A tryptophan lay on a strand of the target, a DUF4440 domain-containing protein from Methanobacteriaceae, amid a patch of valine, leucine and methionine side chains. The starting nanobody covered that patch with its three binding loops.

The target sequence: MTKVEVINKKALKESEEEVLERFKEFQMAMIEKDSVRLDEIMSENYTLTHMSGKTQTKQEYIDEIMDGTLNYYKSTINNPQITILDGNKAILKADVTLDAKVYGMKGTWTLHSTQSMEKIDNKWYMSKWDN

The starting nanobody: QLQLQESGPGLVKPSETLSLTCTVSGGSISSGLYLWSWIRQPPGKGLEWIGHILSNGYTDYNPSLENRVTISVDTSKNQFSLKLSSVTAADTAVYYCARFPALPGYTSDDDYRGQGTLVTVSS

Structure prediction before any mutation:
């Protein structure tokens, strides 16, 4: 059973494929609770501002995955759209269907993801969560 | 179509408890994974997150307010509520109830916010 899959993918250029592969790696790290990989993919100064205005640091987010507050089981990335800016910045937009148990509630949800990325030393990193 | 509507007194005396109810129609509080939230905007200031509750009773509060805030949910009435105790003039604001996706870093088409209600704290 594939834990991370992509559906309705259009032809992508090489840089766009690199961004998508990095996003897939992030999804897999969340599912596997791979804190080392999560720390590597997320930029040093990353913060998450929720739509409510609540702010989390990178470490706070990783801690919630590791302590079982957030549990992800499967990610289906639908119709990923990648925009490359100046060759070293990107925005990925996709609908993501997640099988998860979060805050004690288990289910399957389809949500919108908008992810900013930055290329540093020829490798893409998540620079901030643009939700 | 989902709608959220705030209700409660628009005037509260200092030291008393501000109490608001959000009535949800066109959808069920218990059907999904959402943060049923209270936010406010004091005059001339930005939006401030007060806290949220999930349908199973899990709560999270703004640390600056947590000693004075209680958020509760009544799924049978499809309502959730805010109580803010020991109010002062600094608590004068437009209060909004809202629904946000509970999964961090994601959005949904279901991002809904009420019209807001002004609560004035005054003698």

Numbering runs sequentially along each chain, without an antibody scheme, making that tryptophan target W109. Every gain, loss or lack of change described here was estimated by computation, as was every structure, and none was measured.

The first trial combined A102F and Y106A in the binder's CDR3. The alanine had touched target Y103, and the tyrosine had lain against target V96, L98, L111, S113 and W129. The result was a poorer predicted binder, with no reliable placement on the target. Losing a well-packed ring was a plausible cause, though the added phenylalanine may have contributed.

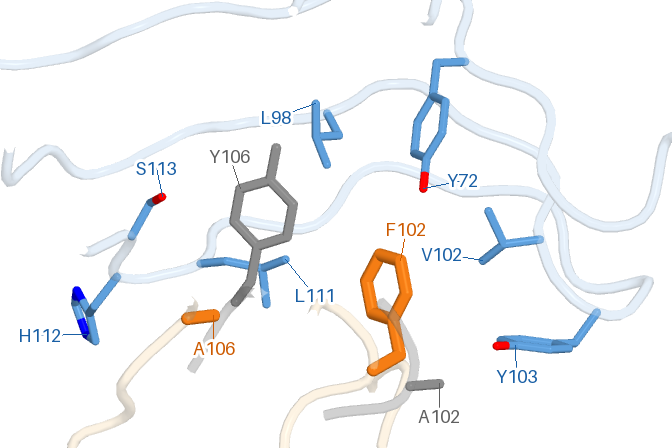
Y106A and A102F are shown near target L98, Y103 and L111, with old side chains gray, new ones orange and target residues blue. Only one of the repeated predictions is pictured each time, with dashes for its possible hydrogen bonds; some don't hold up in repeat predictions, and the text doesn't count them.

The second trial paired L33F, in CDR1, with D109Y, in CDR3. The leucine had touched target V102, M105 and W109, while the aspartate hydrogen-bonded to target H112. This made a poorer predicted binder whose position was uncertain. Either ring may have been too bulky.

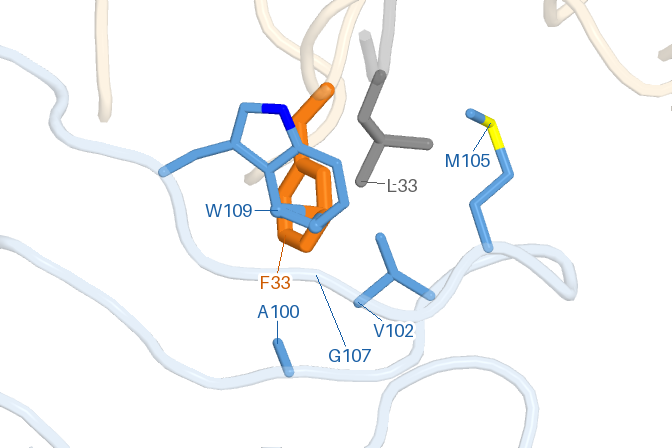
L33F is shown beside target V102, M105 and W109.

Next came T107I and D109N. The threonine had rested on target M51 and made a backbone hydrogen bond with target H112, the aspartate's partner too. Again the predicted binder was poorer. No dependable complex emerged, so a disturbance around H112 was only a guess.

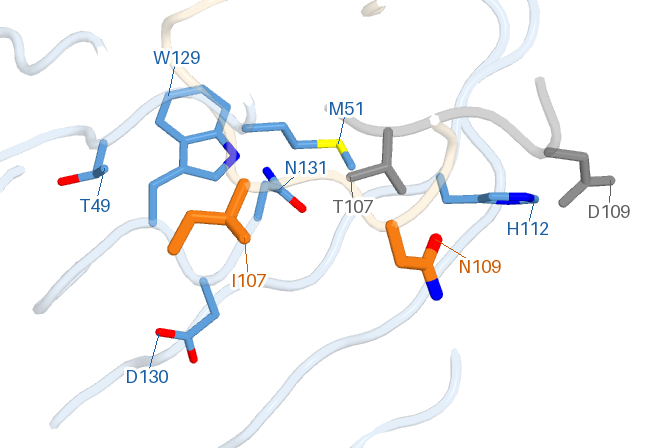
T107I and D109N are laid onto the earlier pose, near target M51 and H112.

The fourth trial made one replacement, L103I, where the CDR3 leucine had met target V102, W109 and L111. It gave a better predicted binder and became the running best. Isoleucine kept those partners and added target Y72. Binder A102 now touched target W109, and binder L33 gained a backbone hydrogen bond to it, although some packing elsewhere was lost. Branching nearer the backbone may have settled the loops around the tryptophan.

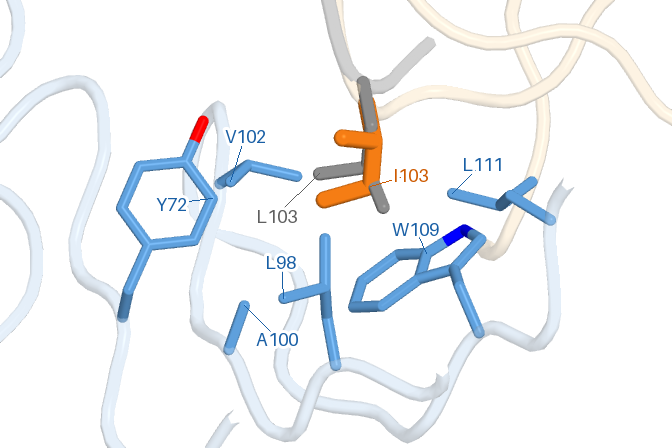
L103I is shown among target Y72, V102, W109 and L111.

T107L then replaced the threonine that had lain against target M51 and paired with the backbone of target H112. This was a far poorer predicted binder. Leucine touched target T114 instead, the backbone bond was gone, and binder Y106 lost target V96 and L98. The larger side chain apparently displaced this stretch of CDR3.

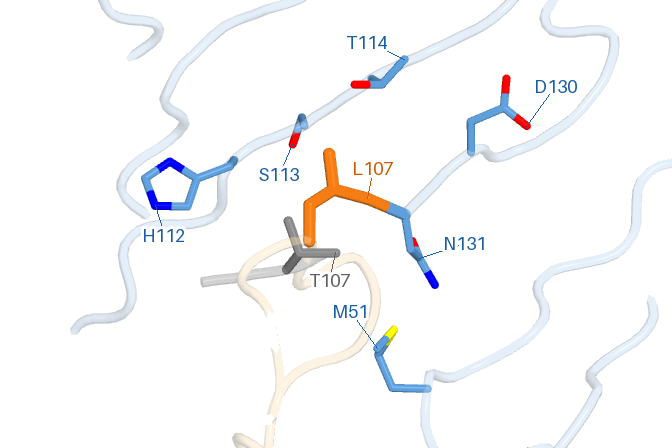
T107L is shown near target M51, H112 and T114.

The sixth trial brought Y58T, at a CDR2 tyrosine touching target Y103, and Y106M, at the tyrosine on target V96, L98, L111 and S113. A much poorer predicted binder resulted. Threonine only grazed its partner, while methionine kept the hydrophobic neighbours but lost S113. Both replacements removed broad aromatic surfaces, and either might have been responsible.

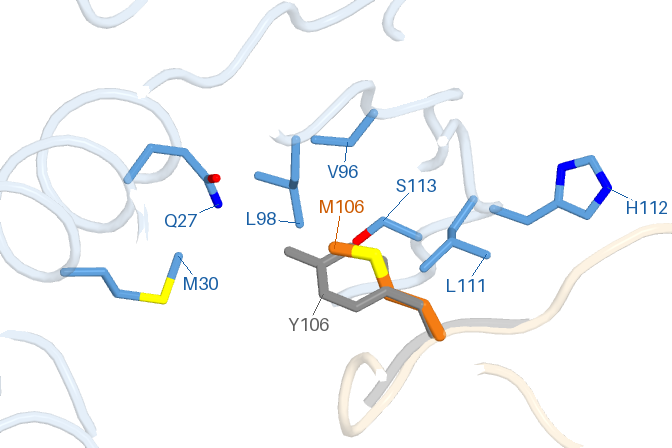
Y106M is shown against target V96, L98, L111 and S113.

L33F was then tried with P104G. The leucine had packed against target W109 and bonded to it through its backbone, and the CDR3 proline had touched target H50 and L70. The pair yielded a far poorer predicted binder that could not be placed with confidence. Glycine may have loosened the loop, or phenylalanine crowded the tryptophan.

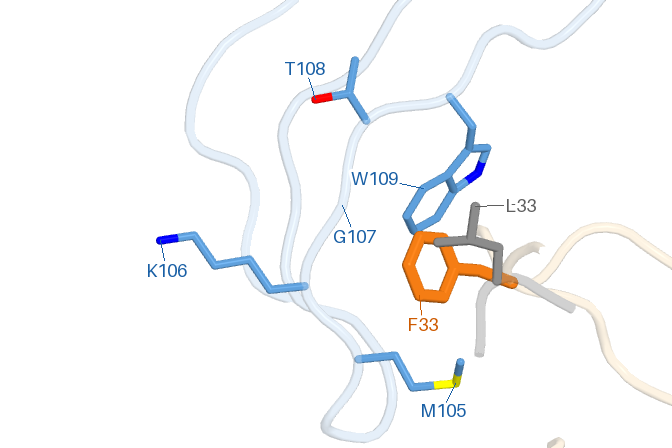
L33F is shown near target M105, G107 and W109.

The eighth trial joined A102Y to P104G, changing the alanine on target W109 and the proline on target H50 and L70. It too was a far poorer predicted binder, with no settled pose. The shared glycine cast suspicion on losing proline's rigidity, but that replacement was never tested alone.

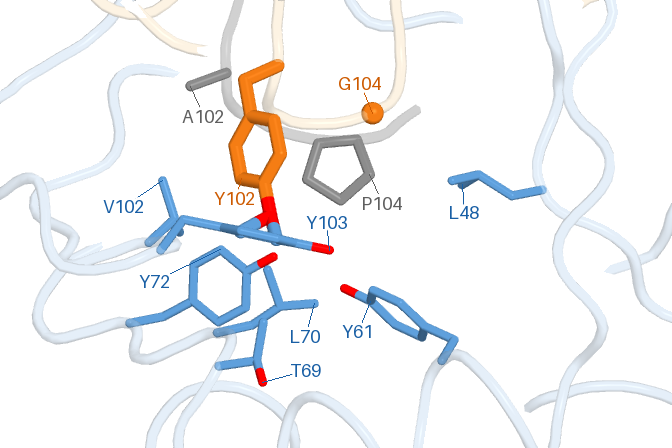
P104G and A102Y are shown near target Y61, L70 and Y103.

Y106F and D109Y followed, altering the tyrosine on the target's hydrophobic strands and the aspartate bonded to target H112. The predicted binder was much poorer. Without a trustworthy structure, contacts could not say whether the missing hydroxyl or the replaced carboxylate mattered more.

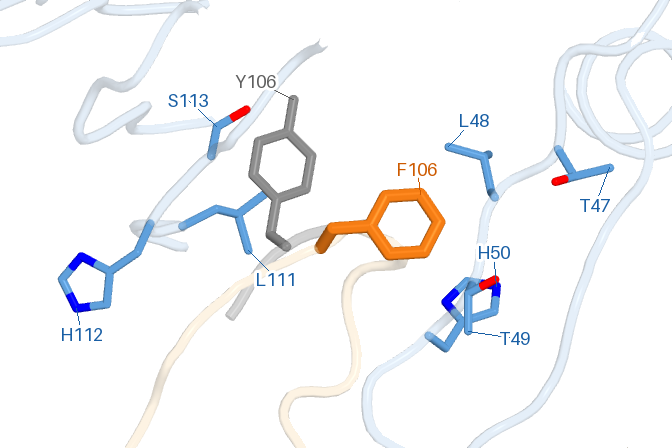
Y106F is shown with target H50, L111, H112 and S113.

The tenth trial made F100L and I103F in CDR3. The old phenylalanine had covered target M51 and S52, and the isoleucine had met target Y72, V102, W109 and L111. Out came a poorer predicted binder. Both positions kept their partners, and the new ring also reached target L98 and A100, but binder A102 shifted from target W109 to Y103. The contacts offered no clear explanation, since wider packing had brought no benefit.

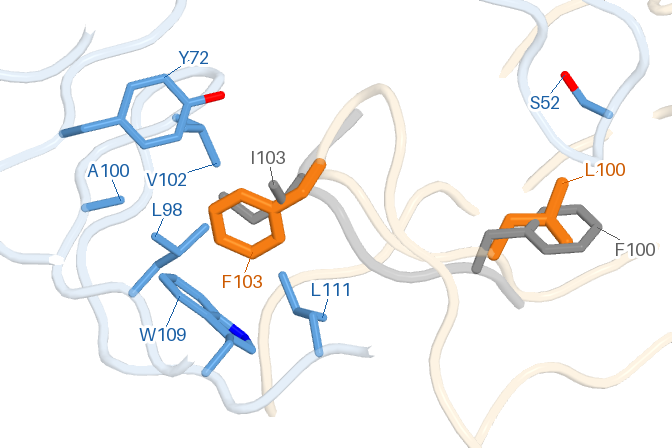
I103F and F100L are shown near target S52, L98, V102 and W109.

Then I103L was combined with S108T, at a CDR3 serine that had only brushed target M51, L111 and H112. The isoleucine had occupied its patch beside target W109. This predicted binder was poorer than the running best. Leucine lost target Y72 and W109, binder L33 lost its backbone bond, and threonine remained peripheral. That fitted the earlier preference for isoleucine.

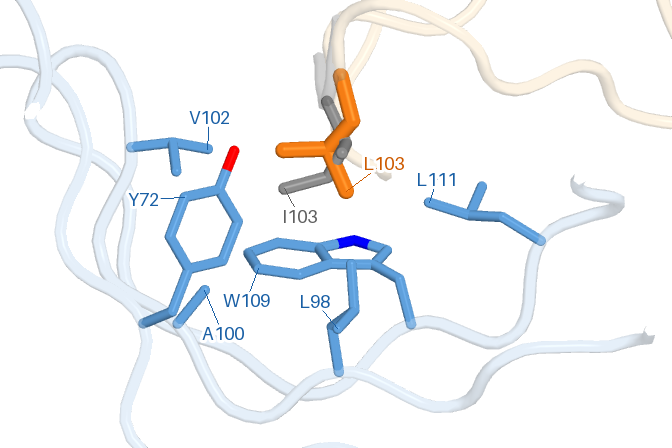
I103L is shown among target Y72, V102, W109 and L111.

The twelfth trial introduced A102K and D111V, where alanine had touched target W109 and the CDR3 aspartate had touched target M51. It produced a far poorer predicted binder with an unresolved position. A long, charged lysine may have suited the hydrophobic surroundings badly, although valine's part was unknown.

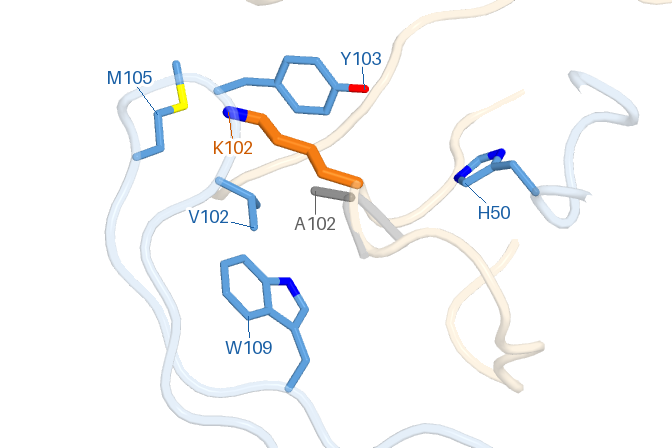
A102K is shown near target V102, Y103 and W109.

L54F and D111G came next. The CDR2 leucine had lain on target Y103 and M105, and the aspartate on target M51. Together they made a better predicted binder, the new running best. Phenylalanine kept the same partners and glycine made no lasting contact, while binder H52 gained a hydrogen bond to target S52 and binder P101 reached target M51. The ring may have fitted better, or glycine may have let CDR3 relax.

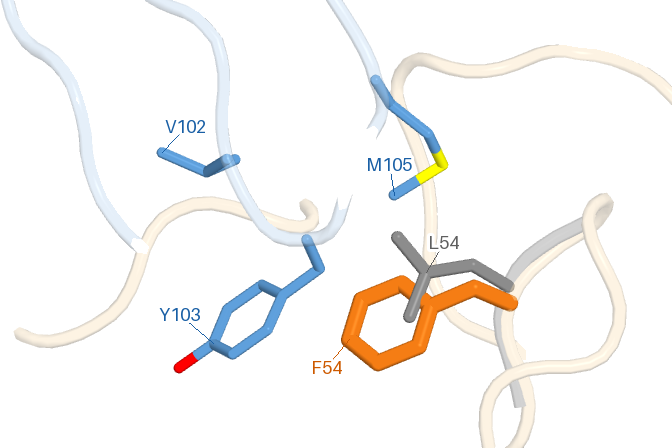
L54F is shown beside target V102, Y103 and M105.

The fourteenth trial made H52I and F100E. The CDR2 histidine had bonded to target S52 and touched target K54, and the phenylalanine had covered target M51 and S52. The variant was a poorer predicted binder. Isoleucine found no stable partner, while glutamate hydrogen-bonded to the backbone of M51 and S52. Those bonds perhaps failed to repay the loss of the histidine's bond or the cost of burying a charge.

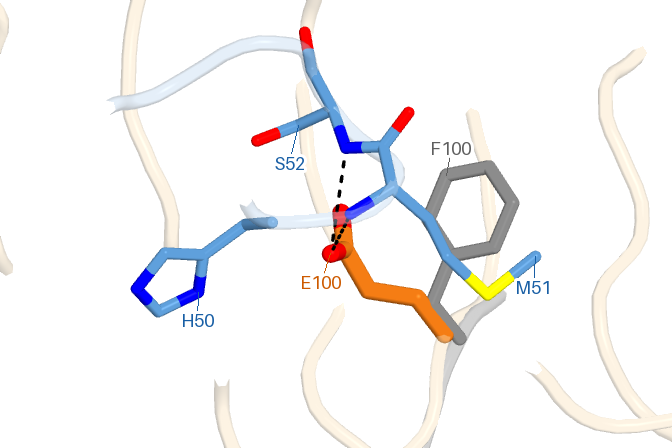
F100E is shown near target H50, M51 and S52.

N56D was then paired with Y106F. The CDR2 asparagine had bonded to the backbone of target Y103, and the tyrosine had spanned target V96, L98 and L111 through S113. A far poorer predicted binder emerged. Aspartate held no steady contact, and phenylalanine moved to target M51. Aspartate lacks asparagine's hydrogen-bond donor, and the tyrosine hydroxyl may have helped seat its ring, so either loss could have mattered.

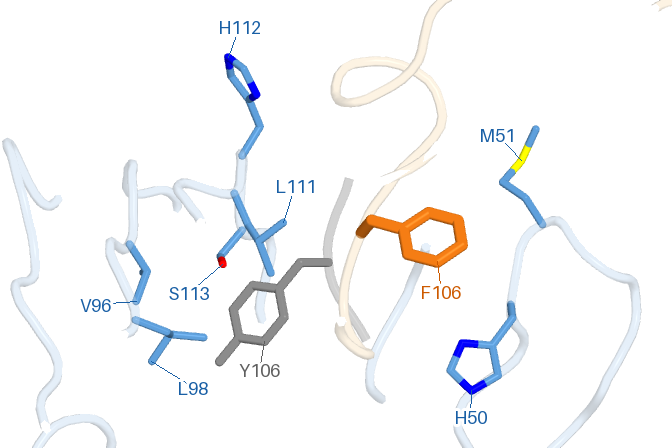
Y106F is shown with target M51, V96, L98 and L111.

The sixteenth trial combined G32Y and F100Y. The CDR1 glycine had scarcely reached target M105 and W109, while the phenylalanine sat on target M51 and S52. This was a better predicted binder, and both replacements were carried forward. Binder Y32 packed against target M105, G107 and W109 and hydrogen-bonded to the backbone of target T108, while binder Y100 kept the old partners. Filling the space beside the tryptophan seemed the likelier reason, though neither replacement was isolated.

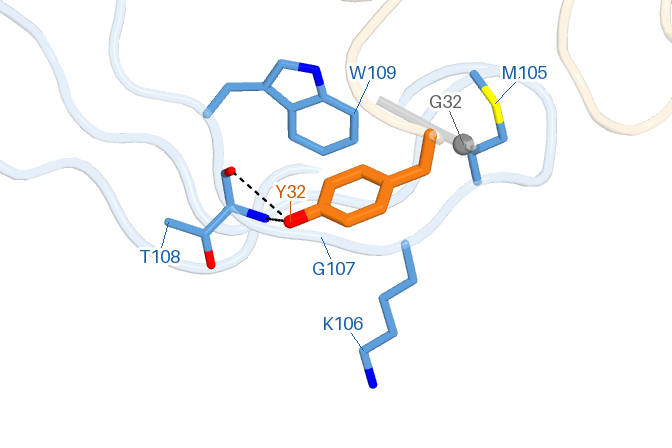
G32Y is shown along target M105, G107, T108 and W109.

F54M and T107F followed. The phenylalanine had touched target Y103 and M105, and the threonine had touched target M51 and N131 while pairing with the backbone of target H112. They left a much poorer predicted binder. Methionine kept its partners, but binder F107 bonded to the backbone of target T114 and leaned on target W129, which lost its bond to binder G105. As with leucine there, bulk seemed to shift the loop.

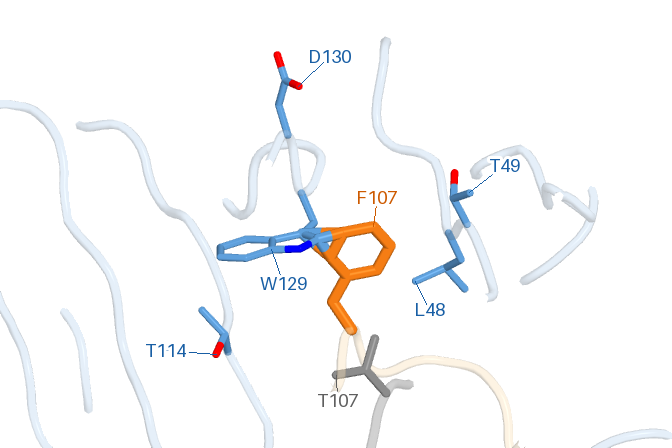
T107F is shown near target T114 and W129, with the old binder laid onto the new pose.

The eighteenth trial made F54L and I103L, at the ring on target Y103 and M105 and the isoleucine on target V102, W109 and L111. The predicted binder was far poorer. Both leucines kept those partners, and binder L103 added target L98, but binder G105 lost its bond to target W129 and binder Y106 lost target H112. Small changes of shape may have spread along CDR3.

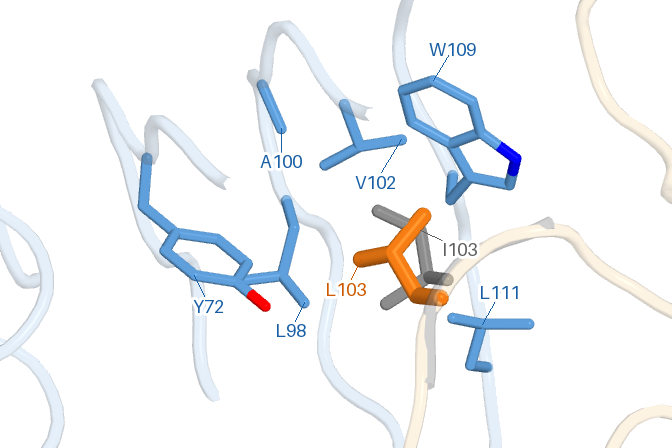
I103L is shown among target L98, V102, W109 and L111.

The overall best was therefore the design from the sixteenth trial. Carrying G32Y, L54F, F100Y, L103I and D111G, it was a far better predicted binder than the start, with a confidently modelled interface.

Its sequence: QLQLQESGPGLVKPSETLSLTCTVSGGSISSYLYLWSWIRQPPGKGLEWIGHIFSNGYTDYNPSLENRVTISVDTSKNQFSLKLSSVTAADTAVYYCARYPAIPGYTSDDGYRGQGTLVTVSS

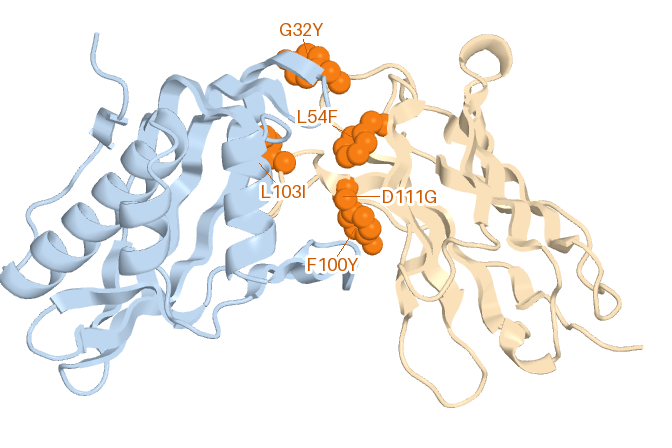
The final complex is shown with the target pale blue, the binder pale orange and side chains that differ from the start as orange spheres.

What, then, did this target want? The predictions favored a CDR3 fitted to its hydrophobic strands, with isoleucine at binder position 103 against target V102, W109 and L111, tyrosine at 106 over target V96 and L98, and a small threonine at 107 pairing with the backbone of target H112. Single replacements supported the choices at 103 and 107. Paired replacements suggested the rest, including aromatic rings at binder 32 and 54 around target M105 and at binder 100 on target M51. The best design also retained binder A102 and P104, a hydrogen-bond donor at N56, and aspartates at binder 60 and 109 facing target K54 and H112.

The predictions disfavored larger hydrophobic side chains at binder 107. Less certainly, they argued against bulk at binder 33, 102 or 109, glycine at 104, a negative charge at 56 or 100, and giving up the tyrosine at 106.